# Reading a Strand-and-Helix Interface, One Round at a Time

The target is an NADPH-dependent FMN reductase-like domain-containing protein from Bacillota, and the binder is a minibinder of 67 residues.

Target sequence: MSNERYFAIMASHRKNKNTDTALMKYIEKLEKEGAYVEKVNLLDYDIKICTSCYYCSRNFKKCVIKDDMNFFYEKFEEYDNFIFATPVFFNNLSTLGKIMVDRSQMVYAANTFFSKNFKNNKERGKAVIISTAGAPFYEDQFTGVESTLKLFFNNLNADVVNHIRISNTDSN

Starting binder sequence: NRTLEIDMAALERLAAQVRSGDGSRRARRRRRRLAREAVTNATEDDLEFLEMLGFDVDPEMIRLLLN

Predicted starting complex, target first:
Amino acid sequence: MSNERYFAIMASHRKNKNTDTALMKYIEKLEKEGAYVEKVNLLDYDIKICTSCYYCSRNFKKCVIKDDMNFFYEKFEEYDNFIFATPVFFNNLSTLGKIMVDRSQMVYAANTFFSKNFKNNKERGKAVIISTAGAPFYEDQFTGVESTLKLFFNNLNADVVNHIRISNTDSN
Amino acid sequence: NRTLEIDMAALERLAAQVRSGDGSRRARRRRRRLAREAVTNATEDDLEFLEMLGFDVDPEMIRLLLN
């Protein structure tokens, strides 16, 4: 049984639909196994787009933008394990998901341009991706999501250990 | 890195065909084909998740989904 702690991000614009439901059921499974899961819906947060100002390349662990992304920076440091659930749009993340991921430029910069790291965890964490698509499966449907999130989670010192790809959700 | 793939429509059809209880050779062949369409790379760890999604995970479903 796990005593692991997960930070779970629901990146759909719609609560209680395919993406959110799949995430909630996966969380229920993890909780039965003894894990603790903190879940947030990106829709509930005001996160502005990255402006490519490069302030974070010169200022360790700081972004110039004062918004709800600061909550996520704190959670990124607090947790070693993550879940990211997103609907698929054009083989990739939701808009909300991509905006948040782009703001993790600060995390990348902290790991890259300083003699320190964004976080000091000794062991790499685990990340799970949950992706939902209305259409039947096709080649590359999920590859942009996976490629993008592998890089994002690597900057959080986490490995993607599973990508749950759910297709054909519009069909019943 | 593991990739669990689920075709939701095929999984729903498989569950319905298992519930039908048709034991004929033709029906068993159909269920095997449908299982390969419905789920790829499932492990025993995934069975609880599938059950949480609303699918009965009886012995026949386990055999079909895990090989």
């Amino acid at each position: 049984m796990s005593n692991e702690r997960y930070f779970a991000i629901m990146a759909s614009h719609r609560k209680n639909k395919n993406t959110d439901t799949a995430l909630m059921k996966y969380i229920e499974k993890l909780e039965k196994e003894g894990a603790y899961v903190e879940k947030v819906n990106l829709l509930d947060y005001d996160i502005k787009i990255c402006t490519s100002c490069y302030y974070c390349s010169r200022n360790f662990k700081k972004c110039v933008i004062k918004d709800d992304m600061n909550f996520f920076y704190e959670k990124f440091e607090e947790y070693d394990n993550f879940i990211f659930a997103t609907p698929v749009f054009f083989n990739n993340l939701s808009t909300l998901g991509k905006i948040m991921v782009d703001r993790s430029q600060m995390v990348y910069a902290a790991n890259t341009f300083f003699s320190k790291n964004f976080k000091n965890n000794k062991e790499r964490g685990k990340a799970v991706i949950i992706s939902t698509a209305g259409a039947p499966f096709y080649e590359d449907q999920f590859t942009g999501v996976e490629s993008t999130l592998k890089l994002f989670f690597n900057n959080l010192n986490a490995d993607v250990v599973n990508h749950i790809r759910i297709s054909n959700t519009d069909s019943n | 890195n593991r990739t669990l793939e689920i075709d939701m429509a095929a999984l729903e059809r498989l569950a319905a065909q298992v519930r039908s209880g048709d034991g004929s050779r033709r029906a068993r062949r159909r269920r095997r084909r449908l299982a390969r369409e419905a789920v790829t790379n499932a492990t025993e760890d995934d069975l609880e998740f599938l059950e949480m999604l609303g699918f009965d995970v009886d012995p026949e479903m386990i055999r079909l989904l895990l090989n």

The structures and the outcomes below are all computed; nothing here was measured in a laboratory.

The modelled site has two parts. In the first, binder strand 1 pairs with the target strand running from V160 to S167. Binder residues R2, L4 and I6 share backbone hydrogen bonds with it, L4 lies against target I164, and I6 lies against target I166. Between them, T3 and E5 both meet target R165. In the second, binder helix 3 lies on a target helix rich in lysine: F49, M52 and L53 touch K25, while D45 and E48 sit near K29.

Each round changes the best design so far, called the reference.

## Round 1: I6F + F49R

Problem: What does I6F + F49R do to predicted binding? In the reference, I6 on strand 1 pairs with target R165 and S167 and rests on I166. F49 on helix 3 covers target K25, Y26 and I164.

Solution: It is predicted to weaken binding sharply, and the reference stays as it was. The model finds no settled placement for F6 or R49, so there are no new contacts to read. One likely factor is charge: R49 would bring a positive group to a patch that already holds K25. The two mutations were not separated.

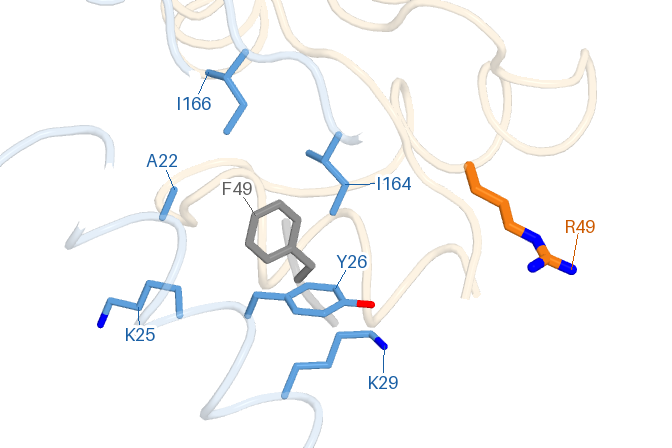
F49R laid onto the earlier design's pose, old side chain gray, new one orange, and target residues A22, K25, Y26, K29, I164 and I166 blue. The close-ups each come from a single predicted structure, whose polar contacts are dashed; only those that persist from model to model count as bonds in the text.

## Round 2: I6K + D7E + A9G + E48D

Problem: Would one anticipate the I6K + D7E + A9G + E48D variant to bind the target less well than the reference? I6 rests on target I166, D7 hydrogen-bonds to N168, A9 at the start of helix 1 also touches N168, and E48 lies on K29.

Solution: Yes, the variant is predicted to bind much less well, and the reference is kept. None of the four new residues has a dependable position in the model. The plainest suspect is K6, which would set a charge beside greasy I166. D7E and E48D both keep their negative charge, but their separate effects are unknown.

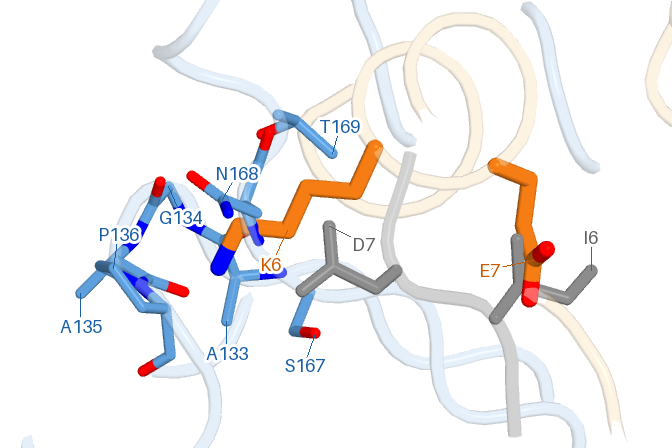
I6K and D7E laid onto the earlier design's pose, with target residues A133, G134, A135, P136, S167, N168 and T169.

## Round 3: L4K + A9K + E12T + L53M

Problem: Could L4K + A9K + E12T + L53M give the binder a tighter predicted hold on the target? L4 pairs with target H163 and R165 and covers I164. A9 touches N168, E12 only grazes S171 and N172, and L53 lies on K25.

Solution: No, a far looser hold is predicted, and the reference does not change. The variant's contacts cannot be read with any trust. K4 probably suits this spot poorly, since it swaps a greasy side chain for a charged one next to I164, but three other mutations came with it.

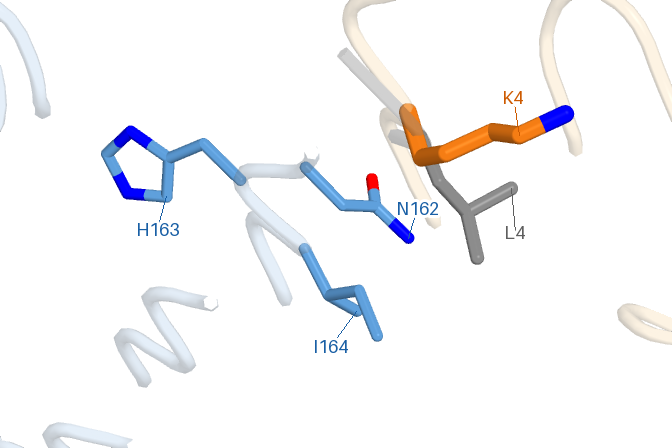
L4K with target residues N162, H163 and I164.

## Round 4: L4A + A9L + E48R + L53E

Problem: Report the expected binding outcome of L4A + A9L + E48R + L53E relative to the reference. The old residues are L4 on target I164, A9 on N168, E48 on K29 and L53 on K25.

Solution: Predicted binding is likely badly impaired relative to the reference, which carries forward unchanged. Again the model commits to no clear pose. A4 is nonpolar but much smaller than leucine, so it may leave I164 poorly covered. How much of the loss belongs to the other three mutations cannot be told.

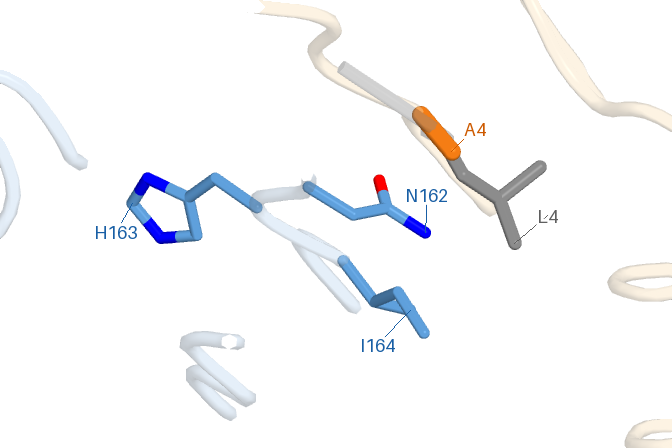
L4A with target residues N162, H163 and I164.

## Round 5: E5Q + E12D

Problem: What does E5Q + E12D do to predicted binding? E5 on strand 1 lies on target R165 and forms a salt bridge with it. E12 on helix 1 makes only marginal contact with S171 and N172.

Solution: It is predicted to weaken binding, plainly but not drastically, so the reference stands. Q5 touches target F137 and R165, and D12 gains a hydrogen bond to N172. The likely cost is at position 5, where neutral glutamine cannot keep the salt bridge with R165.

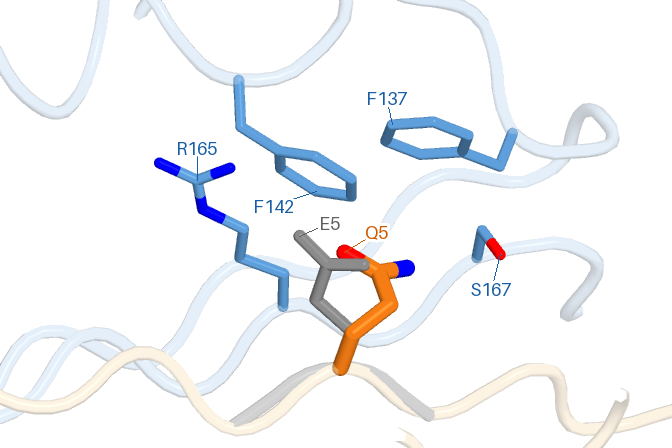
E5Q with target residues F137, F142, R165 and S167.

## Round 6: T3D + I6S

Problem: Would one anticipate the T3D + I6S variant to bind the target less well than the reference? T3 lies on target R165. I6 pairs with R165 and S167 and covers I166.

Solution: Yes, the model predicts a far poorer binder, and the reference is retained. Neither new residue can be placed reliably. An acid at position 3 might be expected to suit R165, so suspicion falls more on S6, which is small and polar where I166 offers a greasy surface. No variant tests either mutation alone.

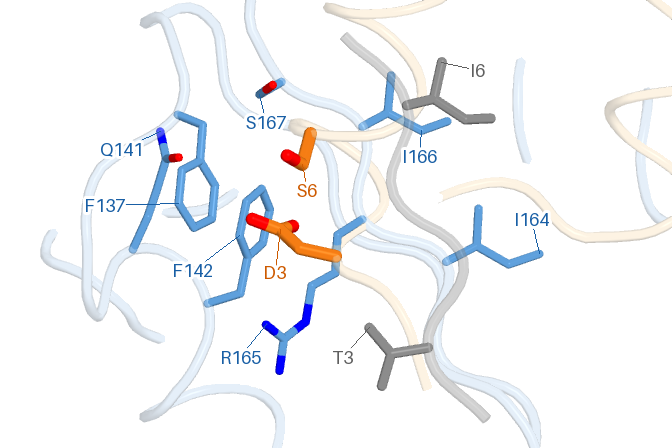
I6S and T3D laid onto the earlier design's pose, with target residues F137, Q141, F142, I164, R165, I166 and S167.

## Round 7: E5A + D46E

Problem: Could E5A + D46E give the binder a tighter predicted hold on the target? E5 holds target R165 through a salt bridge. D46, on helix 3, has only a glancing contact with N162.

Solution: No, a much looser hold is predicted, and the reference remains. The model shows no trustworthy new contacts. Alanine has no charge to offer R165, which probably matters more than D46E, a swap of one acid for another. That remains an inference, because the pair was tried together.

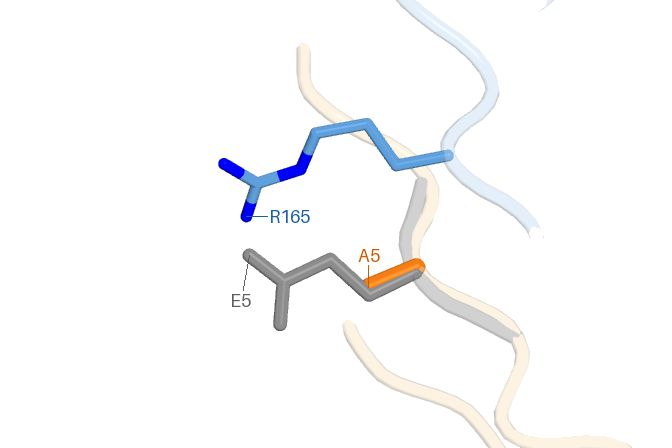
E5A with target residue R165.

## Round 8: L4K + E12P

Problem: Report the expected binding outcome of L4K + E12P relative to the reference. L4 covers target I164 within the paired strands, and E12 sits on helix 1 at the fringe of S171 and N172.

Solution: Predicted binding is likely far worse than that of the reference, which is left in place. The variant's pose is too uncertain to describe. Lysine at position 4 again pits charge against a greasy neighbor. Proline is also a poor fit inside most helices, so the blame cannot be assigned to one mutation.

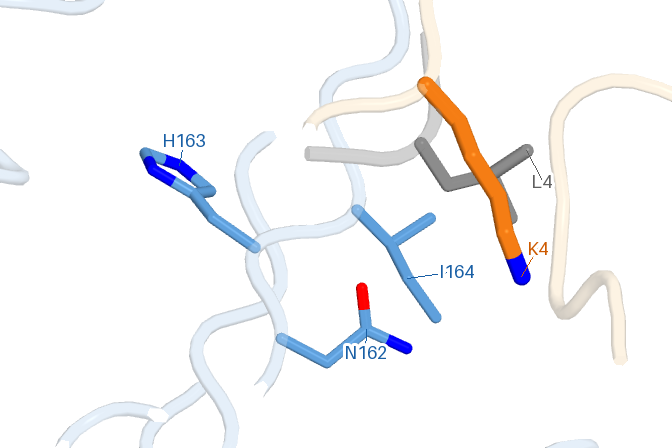
L4K with target residues N162, H163 and I164.

## Round 9: N1K + I6T + A9H + M52W

Problem: What does N1K + I6T + A9H + M52W do to predicted binding? N1, in the loop before strand 1, touches target V160. I6 covers I166, A9 touches N168, and M52 on helix 3 spans K25, E28 and K32.

Solution: It is predicted to weaken binding severely, and the reference is unchanged. No new contact can be stated with assurance. T6 is smaller and more polar than isoleucine, so it may cover I166 less well, but with four mutations at once this is only one candidate.

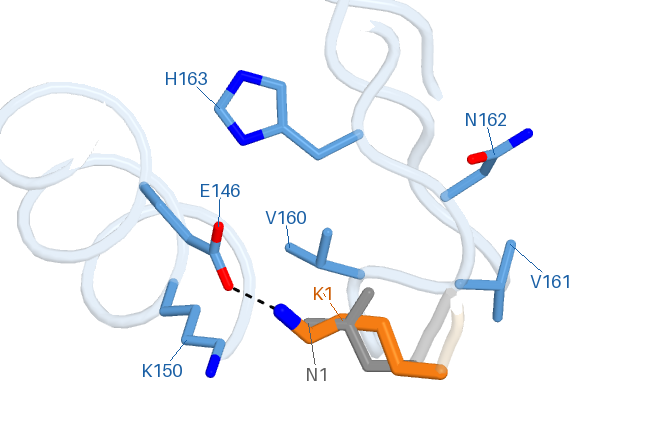
N1K with target residues E146, K150, V160, V161, N162 and H163.

## Round 10: L4N + I6V

Problem: Would one anticipate the L4N + I6V variant to bind the target less well than the reference? Both old residues belong to the strand pairing, with L4 on target I164 and I6 on I166.

Solution: Yes, a steep drop in binding is predicted, and the reference holds its place. The model does not settle on a pose. N4 is the likelier problem, being polar beside I164, while V6 is still greasy and only slightly smaller than isoleucine. The round does not isolate them.

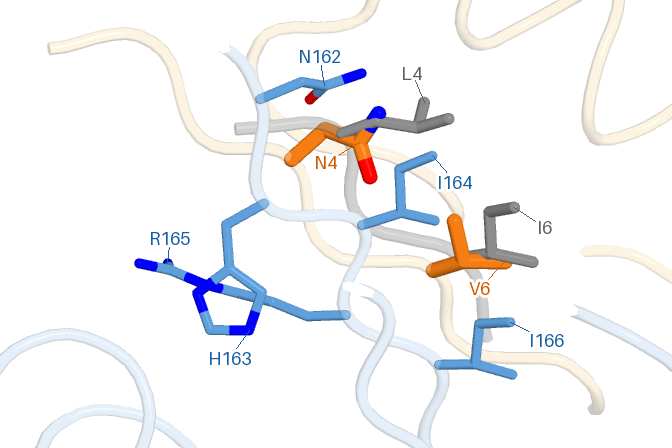
I6V and L4N with target residues N162, H163, I164, R165 and I166.

## Round 11: T3I + M52L

Problem: Could T3I + M52L give the binder a tighter predicted hold on the target? T3 lies on target R165, and M52 touches K25, E28 and K32.

Solution: Yes, a tighter hold is predicted, and this variant becomes the reference. I3 still lies on R165. L52 keeps K25 and E28 but meets K29 rather than K32, and the unchanged N1 gains a hydrogen bond to K150. Isoleucine may help by laying more nonpolar surface along the carbon chain of R165, though the gain belongs to the pair.

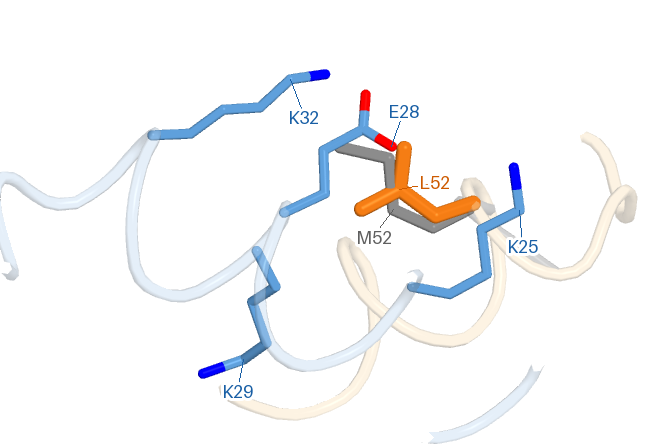
M52L with target residues K25, E28, K29 and K32.

## Round 12: R2H + T40R + N41G + T43R

Problem: Report the expected binding outcome of R2H + T40R + N41G + T43R relative to the reference. R2 pairs with target V161 and H163 through its backbone. T40, N41 and T43 lie in a loop with no steady target contact.

Solution: Predicted binding is likely improved relative to the reference, so all four mutations carry forward. H2 keeps the backbone pairing and touches N162. R40 just reaches F137, while G41 and R43 stay clear of the target. E5 gains a salt bridge with R165, but N1 loses its contacts with K150, V160 and V161. These mixed changes do not explain the gain, and no single mutation earns the credit.

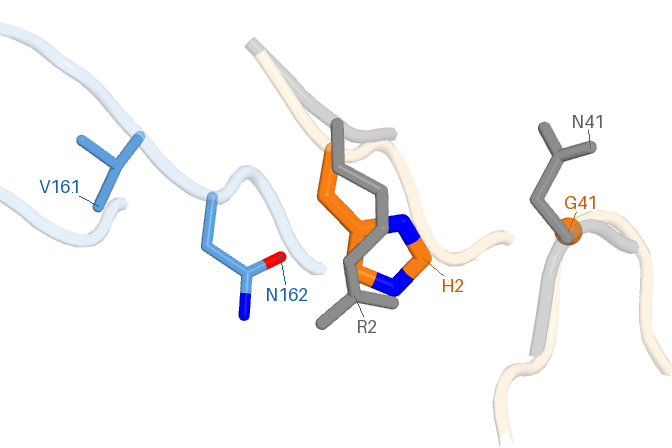
R2H and N41G with target residues V161 and N162.

## Round 13: L4I + E5D + A9Y + E48K

Problem: What does L4I + E5D + A9Y + E48K do to predicted binding? L4 covers target I164, E5 bridges to R165, and A9 touches N168. E48 now lies on K29 and forms a salt bridge with K32.

Solution: It is predicted to weaken binding plainly, and the reference stays. I4 and D5 keep the contacts of the residues they replace, and Y9 adds S171. K48 still touches K29 but loses the bridge to K32. Putting a positive charge among lysines is the likeliest fault, though not an isolated one.

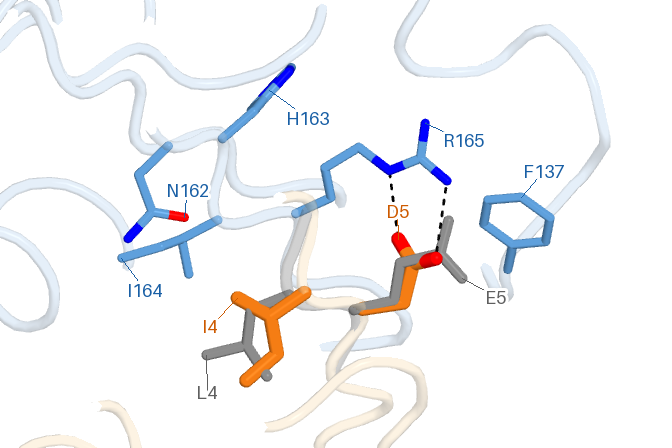
L4I and E5D with target residues F137, N162, H163, I164 and R165.

## Round 14: H2S + I6M

Problem: Would one anticipate the H2S + I6M variant to bind the target less well than the reference? H2 pairs with target V161 and H163 and touches N162. I6 pairs with R165 and S167 and covers I166.

Solution: Yes, binding is predicted to be much poorer, and the reference is kept. Yet the contacts look sound: S2 hydrogen-bonds to N162, and M6 keeps its pairing and its place on I166, with a further backbone hydrogen bond to S167. The one listed loss is N1's hydrogen bond to E146, which hardly accounts for so large a drop.

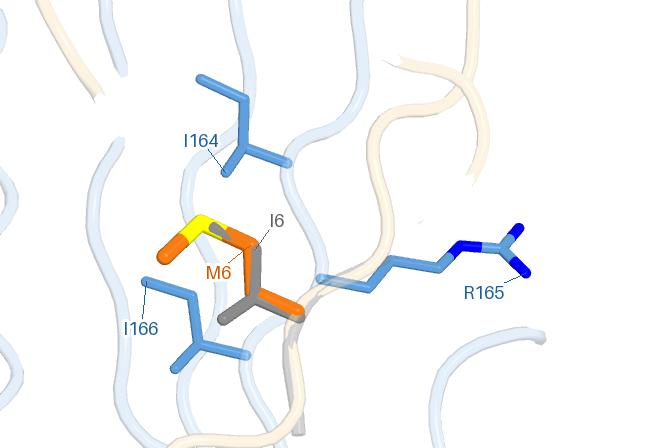
I6M with target residues I164, R165 and I166.

## Round 15: N1T + I3H

Problem: Could N1T + I3H give the binder a tighter predicted hold on the target? N1 hydrogen-bonds to target E146, and I3 lies on R165.

Solution: No, the hold is predicted to stay similar, and the reference is not replaced. T1 hydrogen-bonds to K150 and to the backbone of V160, and touches V160 and N162. H3 hydrogen-bonds to E146 and lies on both E146 and R165. The new polar contacts may simply offset what is given up, including greasy surface at position 3.

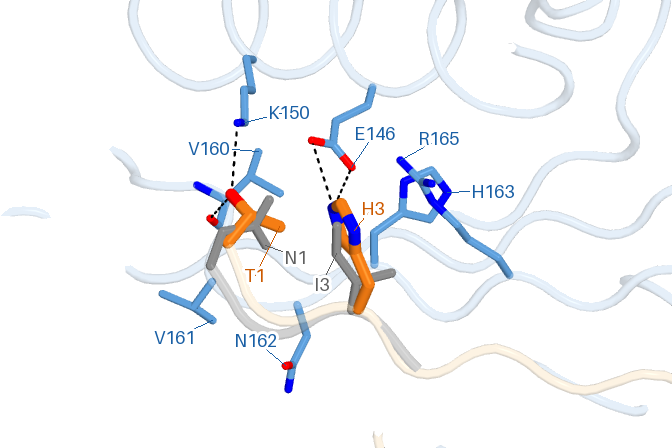
N1T and I3H with target residues E146, K150, V160, V161, N162, H163 and R165.

## Round 16: N1Q + I62R

Problem: Report the expected binding outcome of N1Q + I62R relative to the reference. N1 hydrogen-bonds to target E146. I62, on helix 4, has no steady contact with the target.

Solution: Predicted binding is likely improved relative to the reference, and the variant takes its place. Q1 hydrogen-bonds to both E146 and K150 and touches V160, while R62 stays away from the target. Glutamine is longer than asparagine, which may help it serve both partners, but I62R came along and its share is unknown.

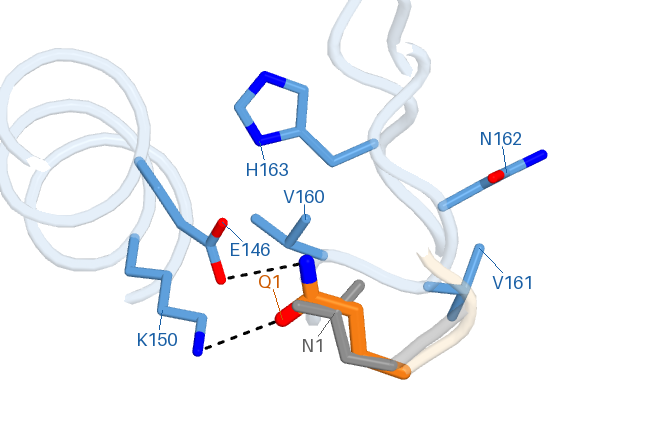
N1Q with target residues E146, K150, V160, V161, N162 and H163.

## The best design

The last reference is the best design overall, and it is predicted to bind far better than the start. It carries N1Q + R2H + T3I + T40R + N41G + T43R + M52L + I62R.

Final binder sequence: QHILEIDMAALERLAAQVRSGDGSRRARRRRRRLAREAVRGAREDDLEFLELLGFDVDPEMRRLLLN

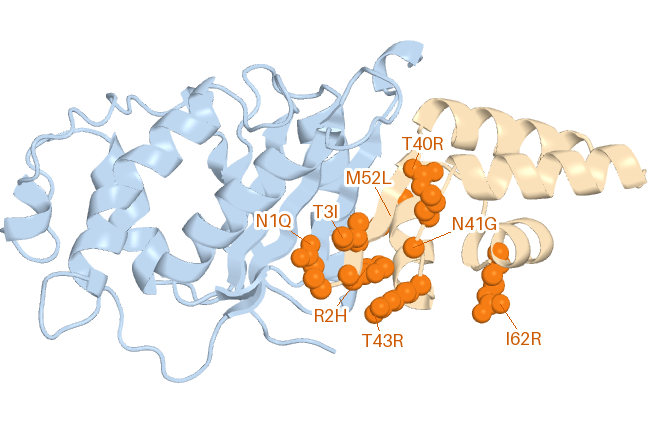
The whole final complex, target pale blue and binder pale orange, with the side chains that differ from the start as orange spheres.

## What this target wants from a binder

The predictions favor a binder strand that pairs with target residues V161 to S167 and keeps greasy side chains at positions 4 and 6. Leucine at 4 covers I164; lysine, alanine and asparagine there all appear in variants predicted to fare far worse, and isoleucine, which keeps the contacts, in one predicted to be plainly worse. Isoleucine at 6 covers I166, and every replacement tried, greasy or polar, belongs to a losing variant. None was tested alone, so these are strong hints rather than proofs.

Position 5 favors an acid facing R165, since variants with glutamine or alanine lose ground in the predictions. Aspartate keeps the salt bridge, but its own effect is unclear. Position 3 accepts isoleucine over R165, and position 1 favors a polar side chain able to engage E146 and K150, with glutamine the best seen.

On helix 3, the predictions favor greasy residues at 49, 52 and 53 against the target helix around K25, and an acid at 48 near K29 and K32. Avoid adding positive charge here: arginine at 49, and arginine or lysine at 48, occur only in losing variants. Alanine at 9 is also best left alone, as every replacement tried there sits in a losing variant, though always in company.

Finally, contacts are a guide and not a verdict. Some predicted gains came with mutations far from the interface, and one variant with nearly intact contacts still fell sharply in the predictions.